A minibinder against the RNase A-like domain-containing protein of Pandoraea pulmonicola

Target sequence: MSEEDLANRLATSNVSSASTFADRATAETAVSAAVNSNKPAIQSYLSGKSSGYLAIEYTSPTPVGTSLNRGATSATSVNNVRVVITKDPTMSTSYRIVTGYPYQ

Starting binder sequence: ELYFDLTGPASTAEEAARRLAEARLGLPVVSVSSFEFEDEGRRILDFEFEFRDRGRKRTVLVYVRVRDED

The two are predicted to dock like this:
């Protein structure tokens, strides 16, 4: 996704950031790493009573994508990944991944 | 993490989320960033509020489900 595409997303929304992974393979690797690095937090979340989301995070040693903040002149290469999960009793894991995005 | 359904216009989401985050920690917000995503056809706003707690960075994430705009 180009810097122009990120700018268009910011122009049509009221959020402060838009971001994209470098490619699908990078996204899959980053999401897998986030899950594997946070298994105790996921188990705690699944055992608890929360009906909301859990955010799990992973910092890659190499950039995973780009982020454009509202007001910035150019997008930035970023290493952090946030993955949002929700409980889903229909899944064998009892959760599903809702989204993942790189962030600054 | 905090989560709620917004009963007002999407433009009110950040202030509502900020009030919840400040109540959770008892501290004022230092900065905020936001993203959006979709879950089951619903638009969700993801607010990241940053706090300074005794010189250390703390973060509260608040997710707000908004109504579709017509």
């Amino acid at each position: 996704m180009s810097e122009e595409d990120l700018a268009n997303r910011l122009a049509t929304s009221n959020v402060s950031s838009a971001s994209t992974f470098a490619d699908r393979a990078t996204a899959e690797t980053a999401v897998s790493a986030a899950v594997n690095s946070n298994k105790p937090a996921i188990q705690s979340y699944l055992s608890g009573k929360s009906s909301g989301y859990l955010a799990i995070e992973y910092t890659s040693p190499t950039p995973v994508g780009t982020s454009l903040n509202r007001g910035a002149t150019s997008a930035t290469s970023v290493n952090n990944v946030r993955v949002v999960i929700t409980k889903d009793p229909t899944m064998s894991t009892s959760y599903r991944i809702v989204t993942g995005y790189p962030y600054q | 993490e905090l989560y709620f359904d917004l009963t007002g216009p999407a433009s009110t989401a950040e202030e509502a989320a900020r009030r919840l985050a400040e109540a959770r920690l008892g501290l004022p917000v230092v900065s905020v960033s936001s993203f959006e995503f979709e879950d089951e056809g619903r638009r969700i706003l993801d607010f990241e509020f940053e706090f300074r707690d005794r010189g250390r960075k703390r973060t509260v994430l608040v997710y707000v489900r908004v109504r579709d705009e017509d």

The site is largely a face of the target's beta sheet, bordered by loops. On the target, Tyr53, Val84, Val98 and Tyr101 offer nonpolar surface, Arg82 and Arg96 supply positive charge, and the backbone around Ser16 and Ala55 is open to hydrogen bonding. The 70-residue binder meets it mainly with four strands.

Nothing here is measured in a laboratory: both structures and outcomes are computed predictions. Each step mutates the parent, the best design so far. Mutated residues always belong to the binder, and the partners they touch belong to the target.

The first step is E36I+F37V, on the binder's second strand. Glu36 lies against the target's Val15, and Phe37 against Tyr53, Val84, Val98 and Thr99. The pair is predicted to hurt binding greatly, and the parent stays. The variant has no reliable pose from which to read contacts. Valine may be too small to replace the ring, though either mutation could be responsible.

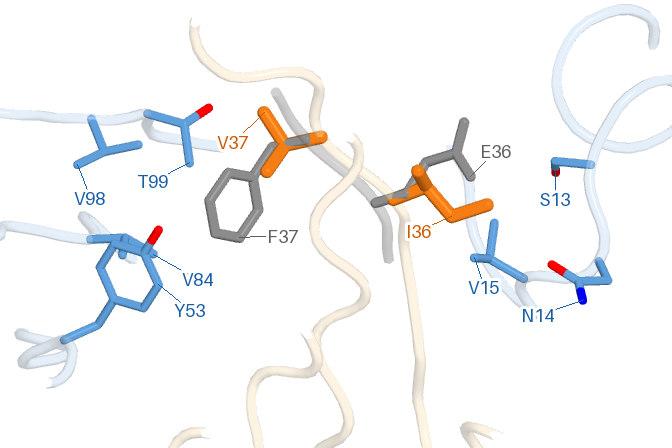
E36I+F37V laid onto the parent's pose near the target's Val15, Tyr53, Val84 and Val98, with old side chains gray, new ones orange and target residues blue. Throughout, dashed lines are the polar contacts of just the one model drawn; a bond that most other predictions lack is treated as absent in the text.

E1N alters the binder's first residue, which rests on the target's Leu54 and Ala55 and hydrogen-bonds to the Ala55 backbone. Predicted affinity is about maintained, and the mutation is not kept. Asn1 bonds to the backbone of Tyr53 instead, so one polar contact apparently substitutes for another.

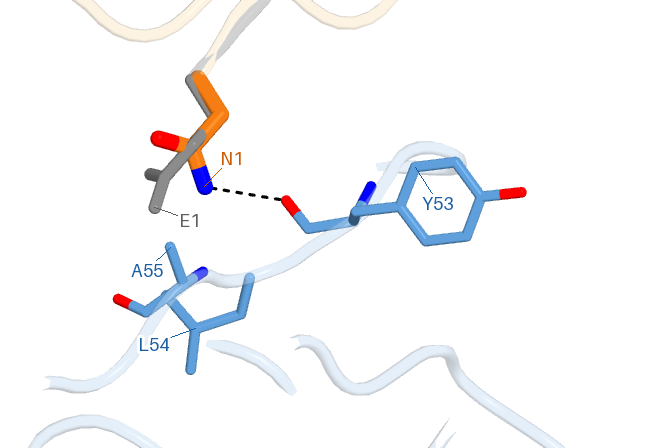
E1N beside the target's Tyr53, Leu54 and Ala55.

D39F+E48Y replaces two acids. Asp39, on the second strand, hydrogen-bonds to the target's Tyr53, touches Val98 and forms a salt bridge with Arg96; Glu48, on the third, pairs with Arg82. The variant's predicted affinity is far lower than the parent's, and it is discarded. No dependable pose emerges. Losing the Asp39 network or crowding the interface with rings could each explain this.

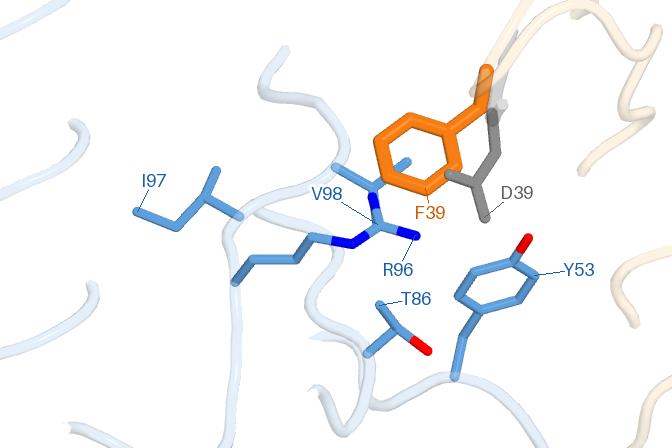
D39F laid onto the parent's pose, near the target's Tyr53, Arg96 and Val98.

In F4L+E40R+E50I, only Glu40 has a steady partner, forming a salt bridge from a binder loop to the target's Arg96. The combination is predicted to help binding and becomes the parent. Arg40 pairs with Asp88 while still lying against Arg96, despite their like charges, and the binder's Tyr3 takes over the Ala55 backbone bond from Glu1. The new salt bridge may help, but Leu4 and Ile50, though lacking steady contacts, could act through the binder's fold.

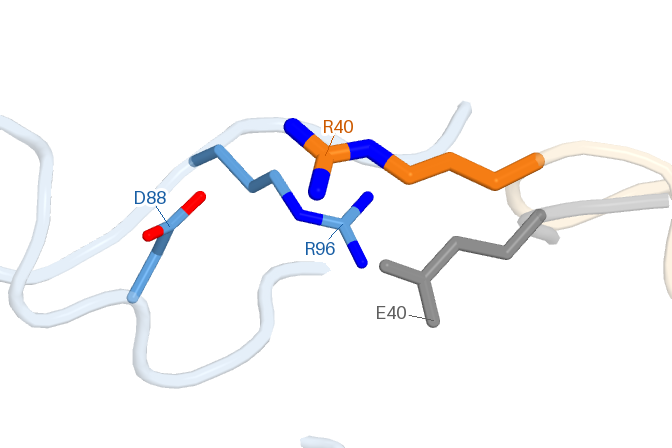
E40R with the target's Asp88 and Arg96.

L61H+Y63F falls on the fourth strand, where Leu61 only grazes the target's Ala55, Glu57 and Arg82, and Tyr63 sits on Tyr53 and Val84. Predicted affinity increases, and both mutations are carried forward. His61 settles against Arg82, while Phe63 keeps the tyrosine's partners. A closer fit at 61 and removal of a hydroxyl from a nonpolar patch are both plausible causes.

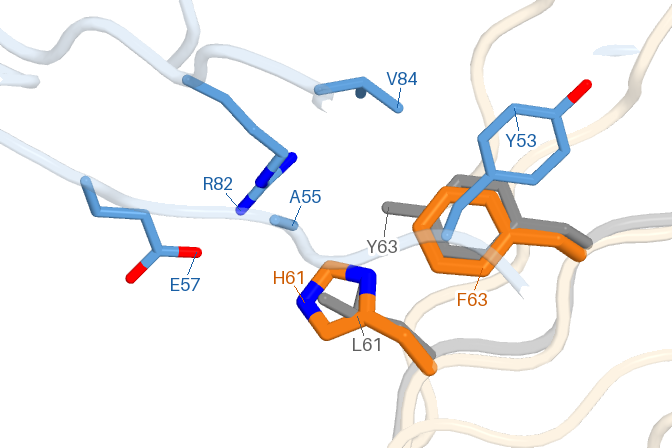
L61H+Y63F with the target's Tyr53, Ala55, Glu57, Arg82 and Val84.

D5T changes a first-strand aspartate that brushes the target's Gly52 and Tyr53. Predicted affinity is about the same as the parent's, so the parent stays. Thr5 rests on Gly52 and hydrogen-bonds to the Tyr53 backbone, but these added contacts bring no evident gain here.

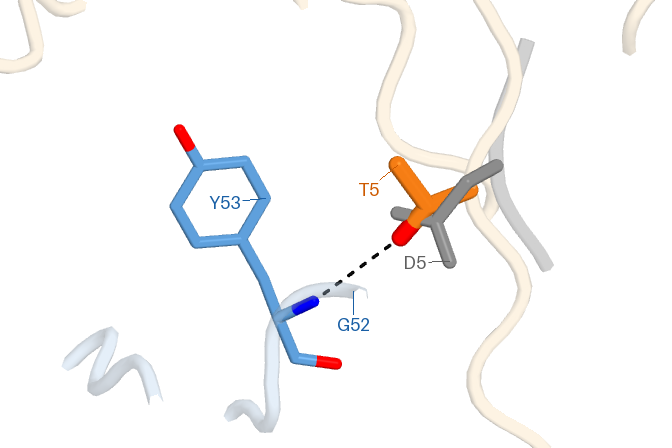
D5T beside the target's Gly52 and Tyr53.

D46L replaces a third-strand aspartate that hydrogen-bonds to the target's Tyr101. The mutation is predicted to help binding and is kept. Leu46 makes only glancing contact with Ala55, Arg82, Val84 and Tyr101, and the binder's Glu1 reclaims the Ala55 backbone bond from Tyr3. Burying a carboxylate means stripping away its water, which probably costs more here than its hydrogen bond repays.

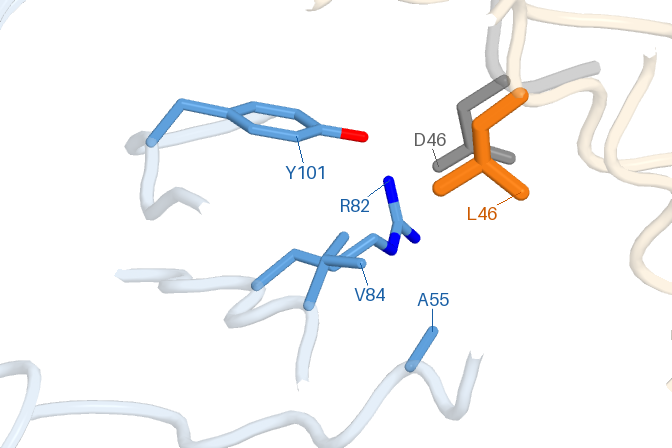
D46L among the target's Ala55, Arg82, Val84 and Tyr101.

I44H+L46A changes that same leucine along with Ile44, its strand neighbor, which leans on the target's Tyr53. Predicted affinity decreases sharply, and the pair is dropped. His44 still touches Tyr53 and adds a hydrogen bond to it, but Ala46 has no steady partner. Together they probably leave the middle of the interface too polar and poorly filled.

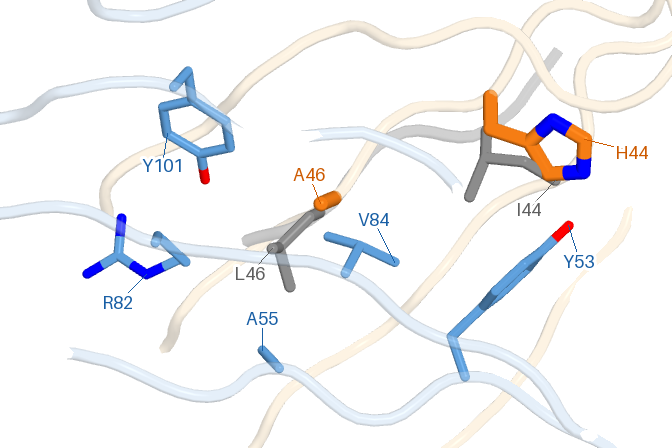
I44H+L46A with the target's Tyr53, Val84 and Tyr101.

Y3N+D5T returns to the first strand. Tyr3 lies on the target's Gly52 and Tyr53, hydrogen-bonding to Ser50 and the Tyr53 backbone, while Asp5 now has no steady contact. The variant's predicted affinity is higher, and it becomes the parent. Asn3 touches Leu54 and bonds to the Ala55 backbone, and Thr5 takes over Gly52 and the Tyr53 backbone. Since D5T alone was neutral in an earlier parent, Asn3 or the pairing seems to matter: two short polar side chains may follow this stretch better than one large ring.

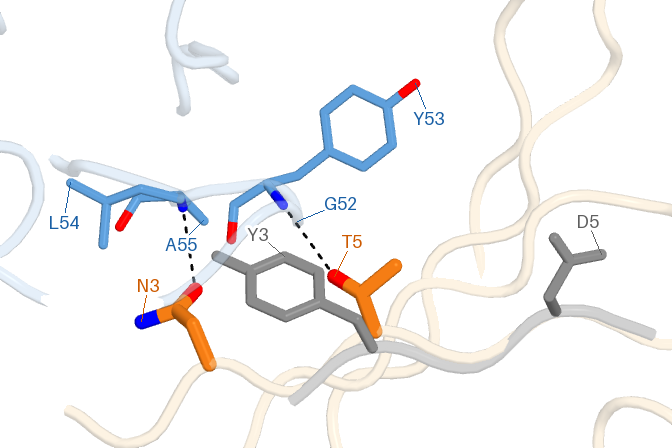
Y3N+D5T, with the old binder laid onto the new pose, along the target's Gly52, Tyr53, Leu54 and Ala55.

E48T removes a glutamate that forms a salt bridge with the target's Arg82 but also sits near Glu57. It is predicted to help binding and is carried forward. Thr48 scarcely reaches Arg82, yet the binder's His61 gains contact with that arginine and Leu46 settles on Tyr101. Relief of repulsion from Glu57, with closer packing nearby, seems to outweigh the lost bridge.

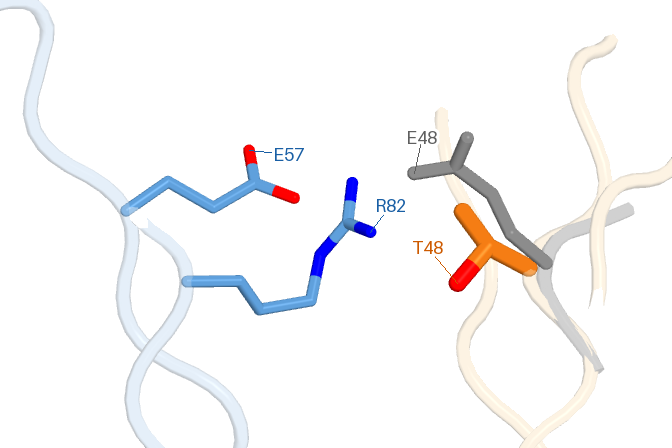
E48T near the target's Glu57 and Arg82.

F63I replaces a ring that now spans the target's Tyr53, Leu54, Ala55 and Val84. Predicted affinity decreases, and the parent stays. Ile63 holds only Tyr53, which suggests that this position needs the reach and flat face of a ring as well as nonpolar character.

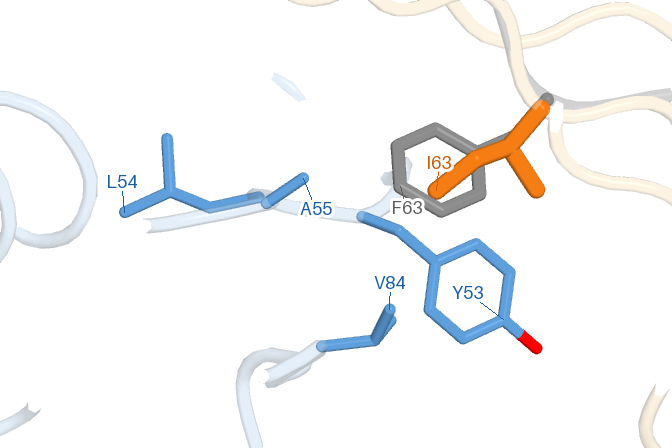
F63I with the target's Tyr53, Leu54, Ala55 and Val84.

E1L+S34A alters Glu1, now near the like-charged Glu57 of the target, and second-strand Ser34, which hydrogen-bonds with Ser16 through both backbone and side chain. The variant's predicted affinity is lower, and it is set aside. Leu1 only skims Ala41 and Ala55, and Ala34 bonds to Ser16 through its backbone alone. The binder's Thr5 and Leu46 also lose their contacts, so the missing hydroxyl may shift the pose, though Leu1 could contribute.

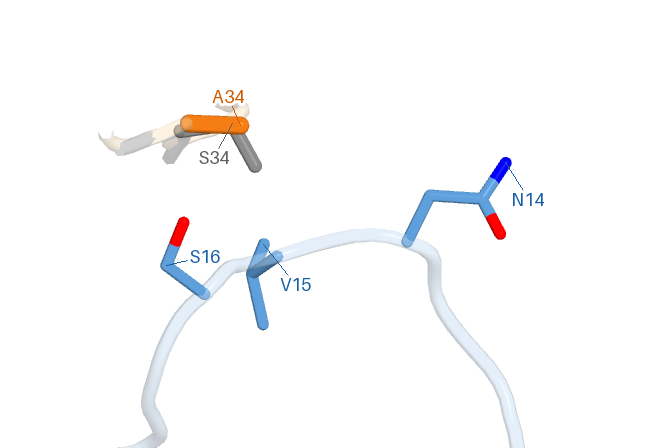
S34A beside the target's Asn14, Val15 and Ser16.

F35N replaces a second-strand ring resting on the target's Tyr101. The mutation is predicted to be roughly neutral for binding and is not adopted. Asn35 still touches Tyr101, although the binder's Leu46 no longer does. An aromatic side chain appears dispensable at 35.

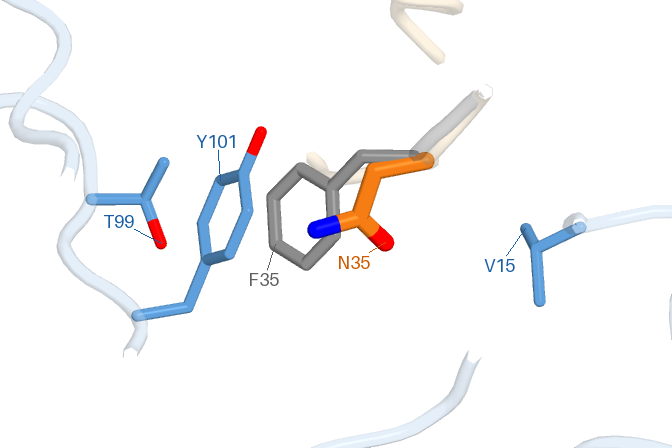
F35N near the target's Val15, Thr99 and Tyr101.

N3W+F37E changes Asn3, at the target's Leu54 and Ala55, and Phe37, which covers Val84, Val98 and Thr99. Predicted affinity falls steeply, and the parent is retained. Trp3 lies on Ala55 and Arg82 without the backbone bond, and the binder's His61 loses Ala55 and Glu57. Glu37 hydrogen-bonds to Thr99 and touches Tyr101, abandoning the valines. Uncovering that nonpolar patch is a likely cost, consistent with the earlier F37V variant, although neither step isolates position 37.

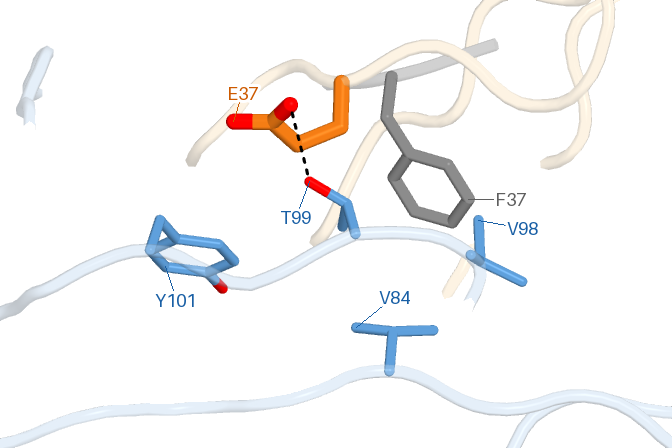
F37E with the target's Val84, Val98, Thr99 and Tyr101.

N3M+S34A+H61Y alters Asn3 and Ser34, hydrogen-bonded to the target's Ala55 and Ser16 respectively, and His61, which touches Ala55 and Arg82 and bonds to Glu57. The variant's predicted affinity is lower, and it is dropped. Tyr61 reproduces the histidine's contacts, but Met3 and Ala34 cannot make the side-chain hydrogen bonds they replace, and the binder's Thr5 and Leu46 again lose their partners. The lost polar contacts are the likelier cause.

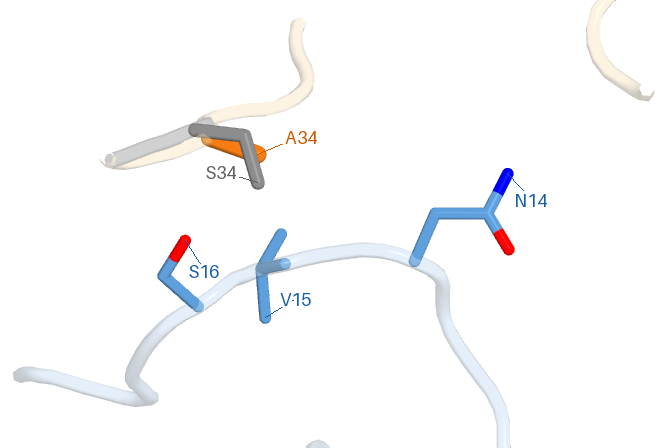
S34A next to the target's Asn14, Val15 and Ser16.

T48S+F63L trims Thr48, in marginal contact with the target's Arg82, and Phe63, spread over Tyr53, Leu54, Ala55 and Val84. The pair is predicted to hurt binding and is not kept. Ser48 gains a hydrogen bond to Arg82, but Leu63 retains only Tyr53 and Val84. The reduced coverage echoes F63I and may account for the decline.

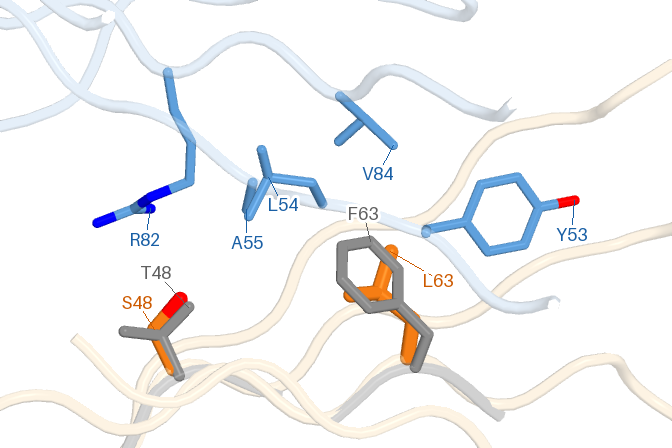
T48S+F63L with the target's Tyr53, Leu54, Ala55, Arg82 and Val84.

S33A changes a second-strand serine at the fringe of the target's Ser16. Predicted affinity is about maintained, and the parent stays. Ala33 makes the same faint contact, so this hydroxyl seems to contribute little.

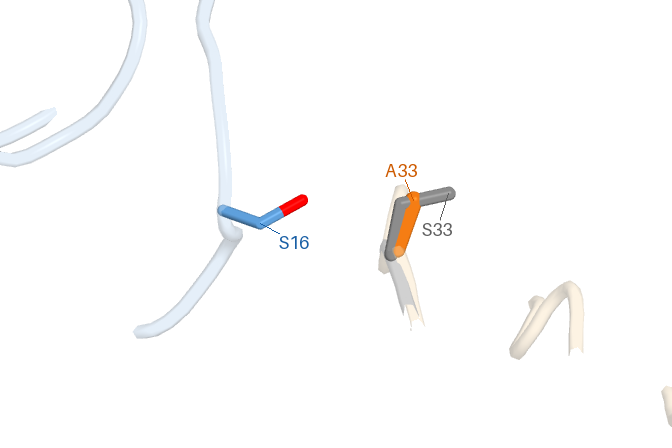
S33A beside the target's Ser16.

S34W+F63Y enlarges Ser34, bonded to the target's Ser16, and Phe63, on the patch around Tyr53 and Val84. The variant's predicted affinity is lower, and it is discarded. Trp34 spreads over Asn14, Val15 and Ser16, hydrogen-bonding to Asn14, and Tyr63 bonds to the Ala55 backbone while packing less widely. Meanwhile the binder's Thr5 loses its partners and Phe37 leaves Val84. The added bulk may displace the binder, gaining contacts at the rim at the expense of others.

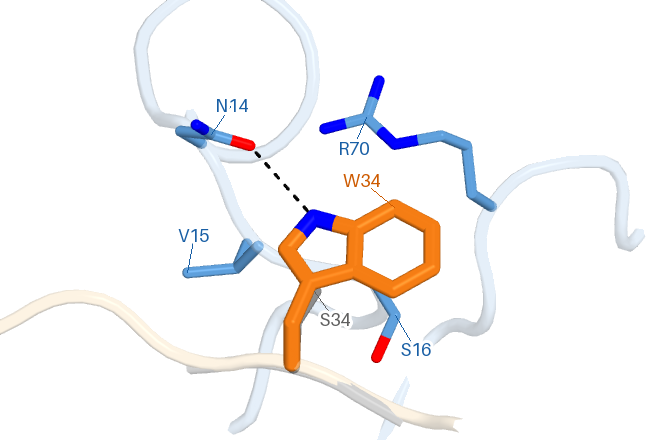
S34W with the target's Asn14, Val15, Ser16 and Arg70.

A16V+R42E changes the binder's helix and third strand at positions without steady target contacts. The pair is predicted to be roughly neutral for binding and is not kept. Neither new residue engages the target, which probably explains the indifference.

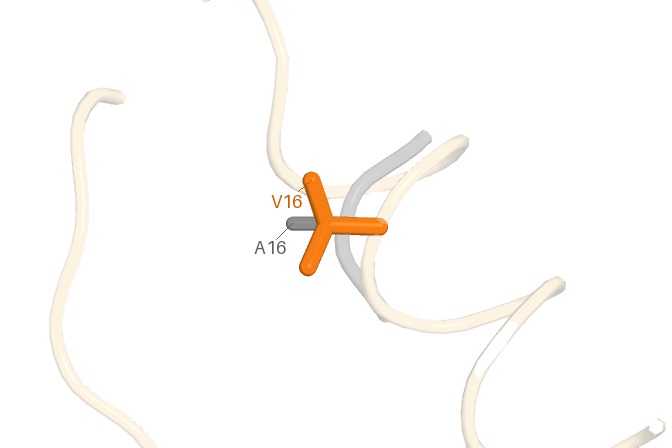
A16V, with no target residue close enough to be drawn.

The best design is therefore the parent established by E48T, carrying Y3N+F4L+D5T+E40R+D46L+E48T+E50I+L61H+Y63F. Its interface is modelled with confidence, and its predicted binding is far better than that of the starting design.

Final binder sequence: ELNLTLTGPASTAEEAARRLAEARLGLPVVSVSSFEFEDRGRRILLFTFIFRDRGRKRTVHVFVRVRDED

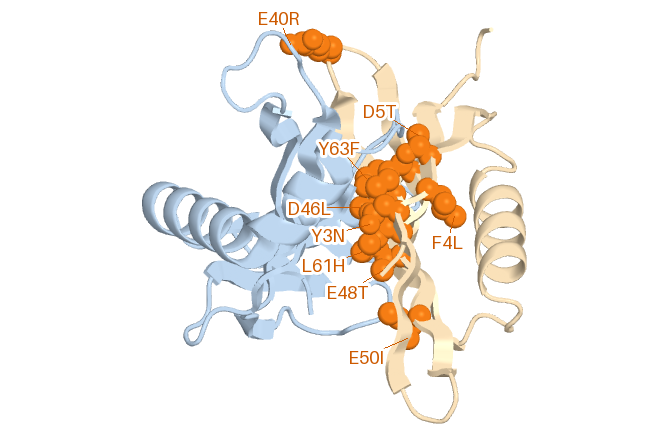
The final complex, with the target pale blue, the binder pale orange and side chains that differ from the start shown as orange spheres.

The predictions favor a nonpolar center on the binder: Phe63 over the target's Tyr53 to Ala55 and Val84, Phe37 over Val84 and Val98, Ile44 on Tyr53, and Leu46 at Tyr101. Around it they favor compact polar side chains, with Asn3, Thr5 and Ser34 bonding to the target's backbone at Ala55, Tyr53 and Ser16. His61 and a neutral Thr48 suit the mixed charges of the target's Glu57 and Arg82, while Asp39 and Arg40 pair with its Arg96 and Asp88. The evidence is most direct for binder positions 46, 48 and 63, each of which changed the outcome when mutated alone; the other preferences rest on combined mutations and modelled contacts.

The predictions argue against acids at binder positions 46 and 48 and an aliphatic residue at 63 and, less certainly, against shrinking or charging Phe37, replacing Asp39 or Ser34, and placing bulk at 3. Positions 33 and 35 tolerate the substitutions tried, and position 1 accepts asparagine. An added hydrogen bond or salt bridge is no guarantee of better predicted binding, and it counts for little when the nonpolar center is left poorly covered.